Side-chain swaps in a minibinder against a Nitrospirota protein

The starting design was a 69-residue minibinder that laid two helices against a helical stretch of its target, the serine-tRNA synthetase type 1 N-terminal domain-containing protein from Nitrospirota. All structures, and all judgments of whether binding rose, fell or held, were computed rather than measured.

Target sequence: MWKRIKNNFDSGIGRIKWFSSILSERMKIEFSVIKLVSDRDKKEKERAEKLRLIGERVFELKEQQDKNVLKDKVIAGSISEIEKLNAEIEDINKKVSEVSKVEG

Starting binder sequence: QEDRRDERRRRRQRREVKRRLETARRLAQILLRFLEEEEDDDDHDDEVESAIQLLKPPLSRVDRAIKAL

Computed backbone of the complex, before any changes:
Amino acid sequence: MWKRIKNNFDSGIGRIKWFSSILSERMKIEFSVIKLVSDRDKKEKERAEKLRLIGERVFELKEQQDKNVLKDKVIAGSISEIEKLNAEIEDINKKVSEVSKVEG
Amino acid sequence: QEDRRDERRRRRQRREVKRRLETARRLAQILLRFLEEEEDDDDHDDEVESAIQLLKPPLSRVDRAIKAL
Repeated sequence: MWKRIKNNFDSGIGRIKWFSSILSERMKIEFSVIKLVSDRDKKEKERAEKLRLIGERVFELKEQQDKNVLKDKVIAGSISEIEKLNAEIEDINKKVSEVSKVEG
Repeated sequence: QEDRRDERRRRRQRREVKRRLETARRLAQILLRFLEEEEDDDDHDDEVESAIQLLKPPLSRVDRAIKAL
């Protein structure tokens, strides 16, 4: 019995080092995912602000007789930024999906 | 309607990742405390030190990330 316990202690130290390595790697992966998710959330807030600005500008232009809102520089610029943000958000979603599949 | 569903899905995903990260942090803190007590034991210094060095850098990054959330 004591020989089995002693051998299990030596194997237990190796298992603790192995588990520490796995846990360290898990923390690195989860940290990478939460950083990606936080970046995505930030970009989604930026997109929402650009959409809000478009809405305000459209309401201002509603009272004018010139209603070509798509030629307005504020609106056109905000649309361009939203398109860029949409592409960046989609890239982040792809990366999150790829990292999440490794958990399997 | 679709935008609301996507937003709820993303919020759930973020909470799940945060929960997993907090669980890993807690386990690492418990293990690190145990390893630091074992480090004072001369028999296993090199292996214990190696495990400590594997855990400390990612734990420090995780601690800061959780506090920023």

In the first helix of the binder, Arg10, Arg14 and Arg20 formed salt bridges with target Glu44, Asp41 and Glu30, respectively, while Val17, Leu21, Leu27 and Leu31 covered a largely hydrophobic strip running from target Ile34 to Phe19. The second helix rested against target Ile13, Ser20, Ser24, Met27 and Phe31. Each mutant was compared with the baseline, the best design up to that point.

After swapping glutamate 7 to serine and alanine 24 to isoleucine, predicted affinity improved. Binder Ala24 had only grazed target Leu23 and Met27, whereas Ile24 packed against both and against Arg26. Position 7 made no lasting contact in either form, so better filling at position 24 was the likelier cause. Both swaps entered the baseline.

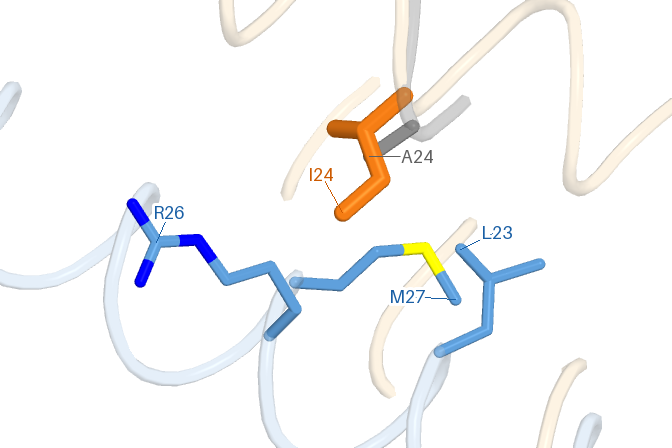
Alanine 24 to isoleucine beside target Leu23, Arg26 and Met27, with the old side chain gray, the new one orange and target residues blue. Here and below, any dashes link polar atoms that lie close in one sampled model; the text goes by what most predictions agree on, which may be fewer bonds.

Swapping glutamine 13 to methionine and arginine 61 to tyrosine probably left the binder holding the target far less tightly. No reliable complex emerged, and the mutant was dropped. Binder Gln13 had hydrogen-bonded to target Arg40, a role methionine fills poorly, and binder Arg61 had lain against target Phe31. Either change could have been responsible.

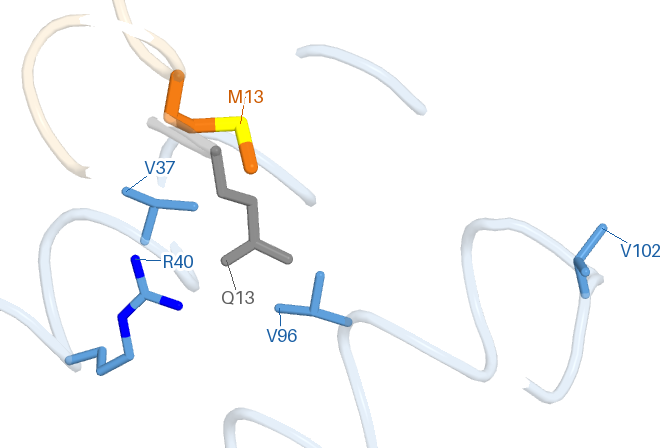
Glutamine 13 to methionine, with target Val37 and Arg40.

For arginine 20 to lysine with leucine 55 to threonine, the prediction was sharply reduced binding. The mutant could not be placed with confidence and was discarded. Binder Arg20 had paired with target Glu30, and binder Leu55 had covered target Ser20 and Leu23. Lysine keeps the charge with less reach, and threonine offers less hydrophobic surface, but their effects were not separated.

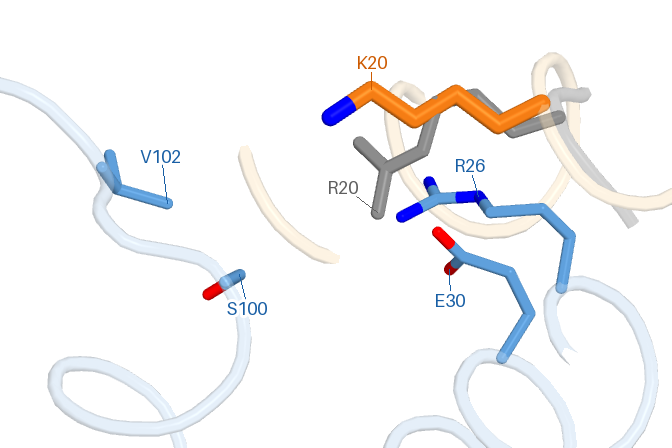
Arginine 20 to lysine, with target Arg26 and Glu30.

Glutamine 13 to valine, isoleucine 24 to phenylalanine and arginine 61 to tyrosine together gave a strongly negative computed outcome for binding. Again the pose was uncertain, and the baseline stood. Valine could not replace the hydrogen bond to target Arg40, and phenylalanine added bulk near target Met27. Both mutants carrying Tyr61 had also lost Gln13, leaving the cause unresolved.

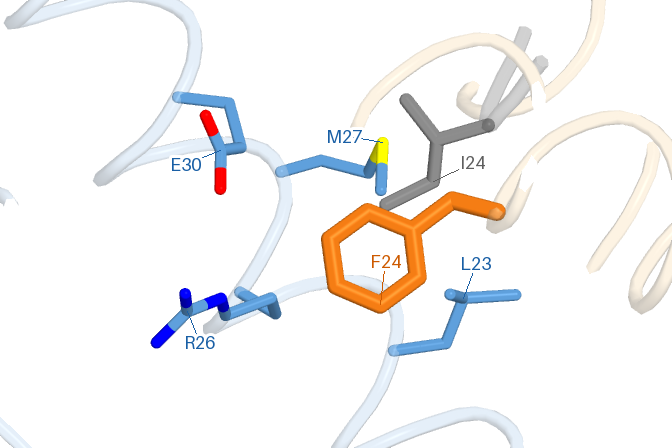
Isoleucine 24 to phenylalanine, with target Leu23, Arg26 and Met27.

The predicted effect of alanine 28 to phenylalanine, glutamate 38 to leucine and proline 58 to lysine was an improvement in binding. Binder Phe28 lay on target Ser20 and Leu23, where alanine had touched Leu23 and Met27. Binder Leu38 reached target Phe9, which the glutamate had not engaged. In the second helix, Lys58 gave up the proline's contact with target Met27 but hydrogen-bonded to Ser24. Binder Leu31 and Phe34 also settled onto target Ile16. Broader hydrophobic coverage plausibly helped, and all three swaps were kept.

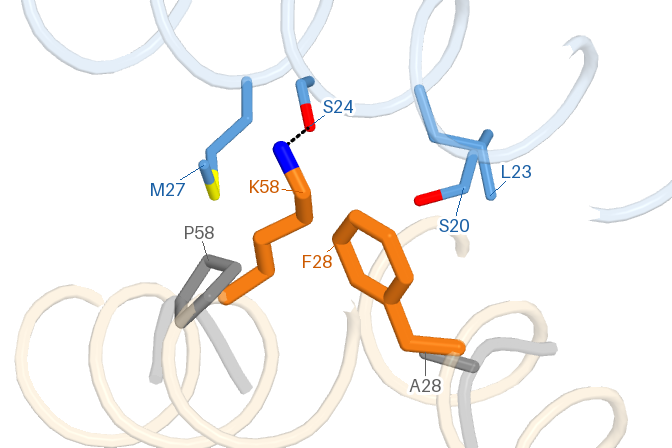
Proline 58 to lysine and alanine 28 to phenylalanine, with the old binder laid onto the new pose beside target Ser20, Leu23, Ser24 and Met27.

With valine 17 to alanine, leucine 27 to methionine and glutamate 47 to tyrosine installed, the binder was expected to be far inferior. It had no dependable pose and was set aside. Binder Val17 had packed against target Val33 and Ile34, Leu27 against target Leu23, and Glu47 against target Ile13 while pairing with Lys17. Lost packing, the lost charge, or both may have mattered.

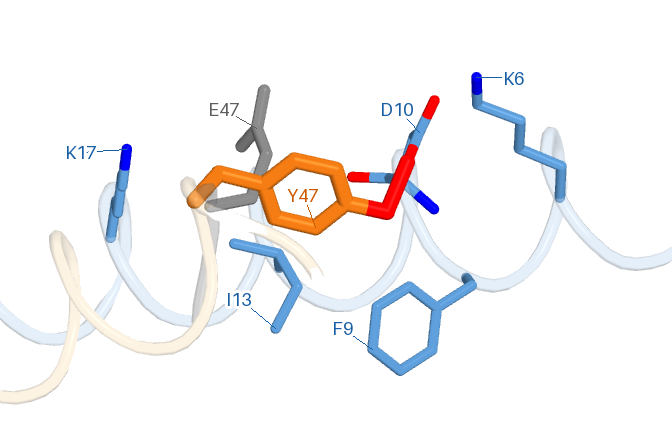
Glutamate 47 to tyrosine, with target Ile13 and Lys17.

After swapping arginine 20 to tyrosine and alanine 51 to tyrosine, predicted affinity fell steeply. No credible pose was found, and neither swap was kept. Tyrosine could not sustain the salt bridge to target Glu30, and binder Ala51 had sat against target Lys17, where a large ring might not fit.

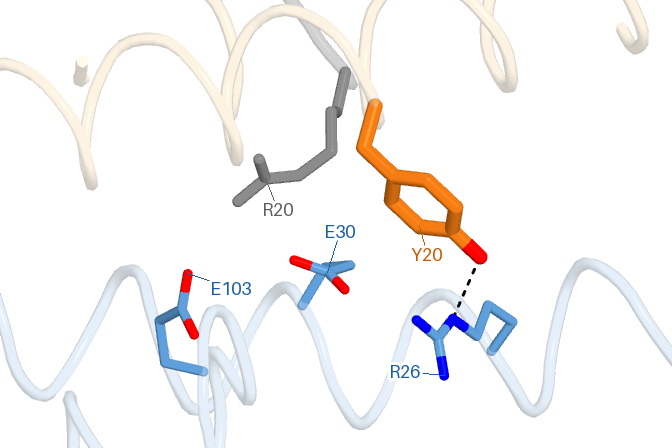
Arginine 20 to tyrosine, with target Arg26 and Glu30.

Swapping glutamine 13 to glutamate and glutamate 36 to glutamine probably made the binder hold the target more tightly. At binder position 13, the hydrogen bond to target Arg40 became a salt bridge, while position 36 stayed clear of the target. Charge pairing with almost no change of shape was the natural explanation. This mutant became the baseline.

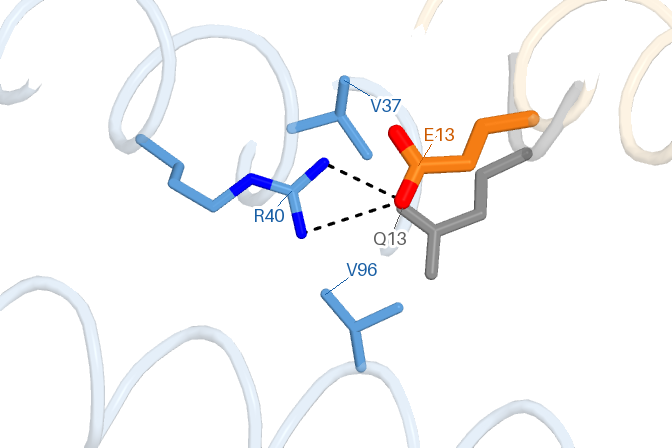
Glutamine 13 to glutamate, with target Val37 and Arg40.

For isoleucine 24 to phenylalanine with phenylalanine 28 to tyrosine, the prediction was reduced binding. Binder Phe24 added target Leu23 to its contacts with Arg26 and Met27. Binder Tyr28 kept its packing, reached target Met27 and hydrogen-bonded to the backbone of Ser20 and Ser24. These richer contacts did not explain the decline, although crowding or the cost of burying a hydroxyl might have contributed. The baseline was retained.

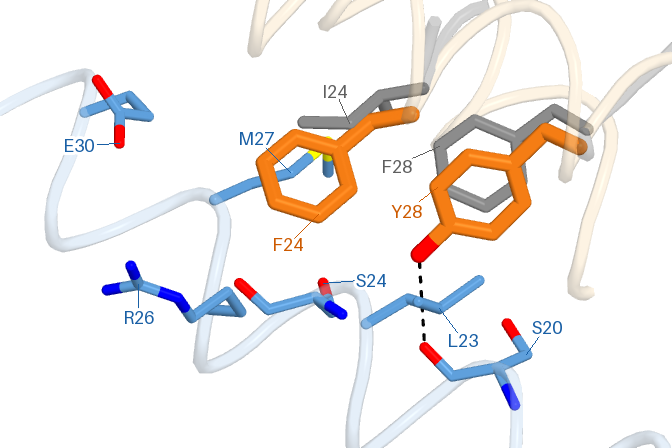
Phenylalanine 28 to tyrosine and isoleucine 24 to phenylalanine, with target Ser20, Leu23, Ser24, Arg26 and Met27.

Arginine 20 to tyrosine, leucine 21 to methionine and leucine 69 to phenylalanine gave a negative computed outcome for binding. Binder Met21 extended to target Phe31 and Ile34, and Phe69, at the binder's tip, added target Val37. Binder Tyr20 still touched target Glu30 but lacked the salt bridge, a loss that may have outweighed the extra packing. Because this mutant held a pose, the earlier collapse with Tyr20 more likely involved Tyr51. It was not carried forward.

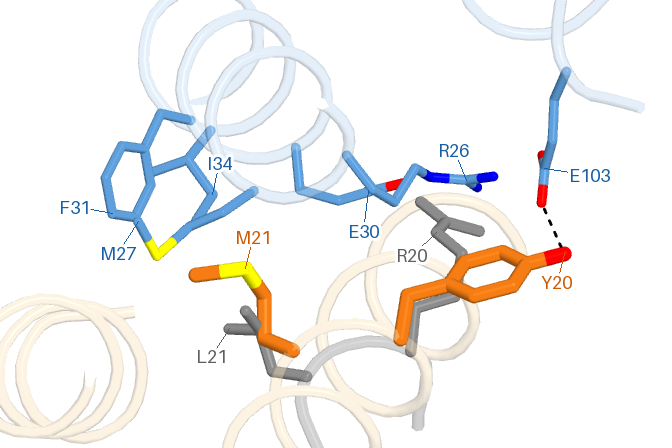
Leucine 21 to methionine and arginine 20 to tyrosine, with target Glu30, Phe31 and Ile34.

The predicted effect of aspartate 6 to proline and arginine 14 to leucine was stronger binding. Binder Asp6 had sat near the like-charged target Glu44, whereas Pro6 packed against it. Binder Arg14 had by then no stable partner, and Leu14 covered target Ile34 and Val37. Binder Arg10 and Glu13 also closed onto that valine. Relieved repulsion and added burial could each have contributed, and both swaps joined the baseline.

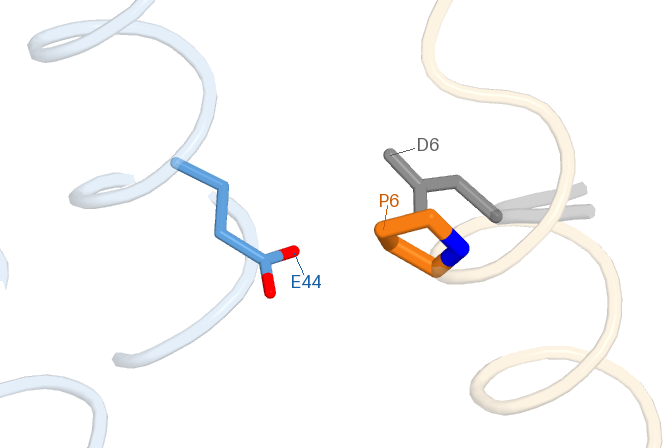
Aspartate 6 to proline, with target Glu44.

With arginine 19 to lysine and phenylalanine 34 to methionine installed, the binder was expected to be about equivalent. Binder position 19 made no persistent contact either way, and Met34 lay on target Ile16 as the ring had, suggesting that this contact did not require an aromatic. The baseline was unchanged.

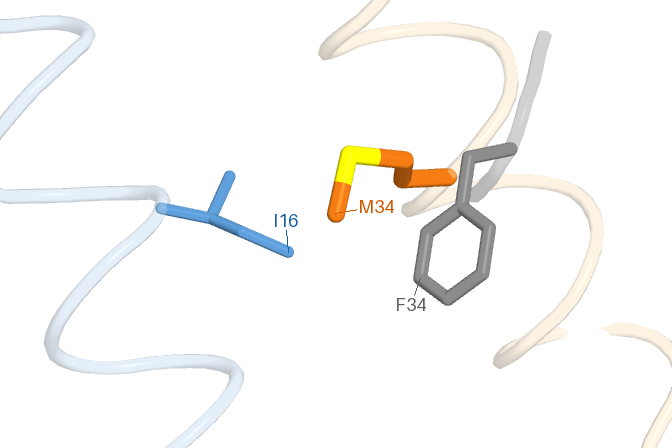
Phenylalanine 34 to methionine, with target Ile16.

After swapping leucine 38 to phenylalanine and histidine 44 to leucine, predicted affinity was essentially unchanged. Binder Phe38 kept the contact with target Phe9, and Leu44, in the connecting loop, newly joined it. Extra hydrophobic bulk at this end apparently added little, and neither swap was adopted.

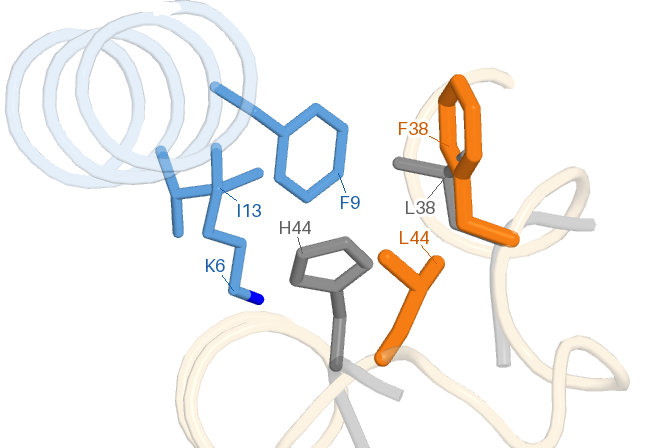
Leucine 38 to phenylalanine and histidine 44 to leucine, with target Phe9 and Ile13.

Swapping leucine 35 to alanine and arginine 61 to methionine probably left the binder holding about as tightly. Binder Ala35 merely brushed target Ile16, which the leucine had packed against, while Met61 preserved the contacts with target Met27 and Phe31. The charge at position 61 thus appeared dispensable. The baseline stood.

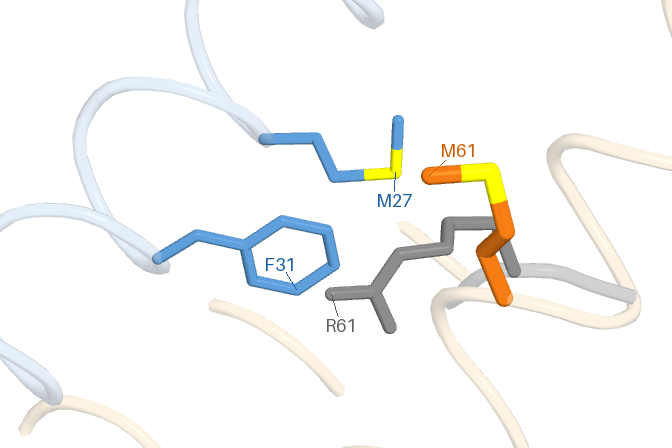
Arginine 61 to methionine, with target Met27 and Phe31.

For arginine 61 to threonine with alanine 65 to valine, the prediction was no appreciable change in binding. The shorter Thr61 of the binder lost target Met27 but kept Phe31, which binder Val65 contacted just as the alanine had. This patch seemed tolerant, and the swaps were not kept.

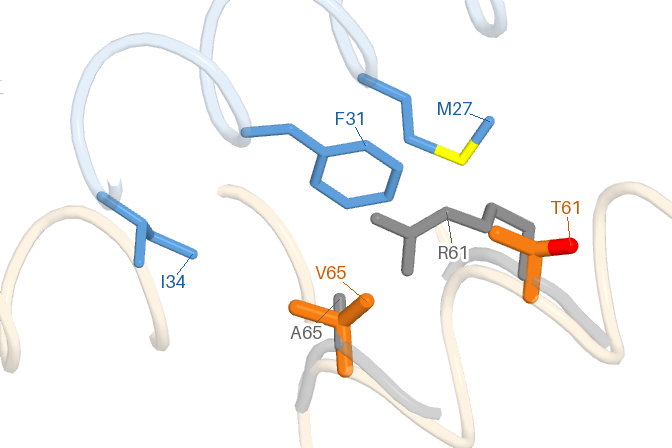
Arginine 61 to threonine and alanine 65 to valine, with target Met27 and Phe31.

Phenylalanine 28 to leucine with arginine 61 to lysine gave a roughly flat computed outcome for binding. Binder Leu28 kept target Leu23 but lost Ser20, and Lys61 retained the arginine's packing on target Met27 and Phe31. An aliphatic side chain seemed sufficient at position 28. The baseline again stayed in place.

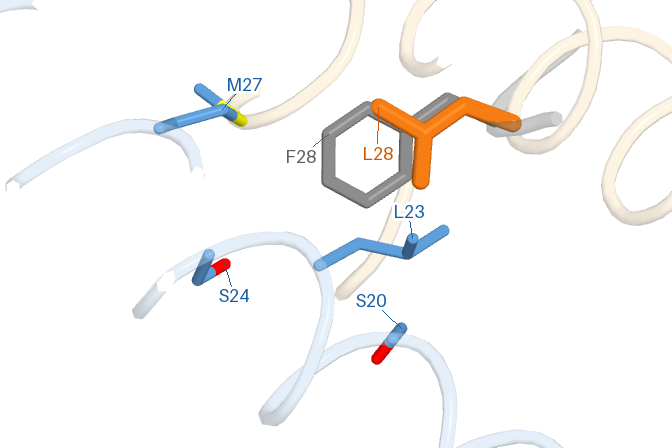
Phenylalanine 28 to leucine, with target Ser20 and Leu23.

The best design overall was therefore the mutant that introduced Pro6 and Leu14, which also carried Ser7, Glu13, Ile24, Phe28, Gln36, Leu38 and Lys58. Its interface was modelled with confidence, and its predicted binding was far better than that of the starting design.

Final binder sequence: QEDRRPSRRRRRELREVKRRLETIRRLFQILLRFLQELEDDDDHDDEVESAIQLLKPKLSRVDRAIKAL

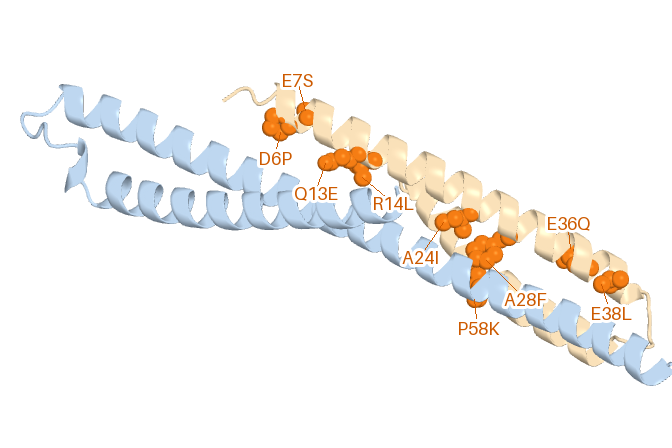
The whole final complex, with the target pale blue, the binder pale orange and side chains that differ from the start as orange spheres.

Taken together, the predictions favored a long hydrophobic face with matched charges alongside it, although swaps were always tested in groups. On the binder, Leu14 and Val17 covered target Ile34 and its neighbors, Ile24 lay on target Met27, phenylalanine or leucine at 28 covered target Leu23, and hydrophobic residues at 31, 34 and 38 extended the face to target Ile16 and Phe9. The favored polar pairings were binder Glu13 with target Arg40, binder Arg20 with target Glu30, binder Glu47 with target Lys17 and binder Lys58 with target Ser24. Binder position 61 accepted arginine, lysine, methionine or threonine against target Phe31. The predictions argued against an acid near target Glu44, against combinations that replaced Arg20 or Glu47, and against adding bulk simply to gain contacts, since mutants with phenylalanine at 24 or tyrosine at 28, 51 or 61 all fared worse.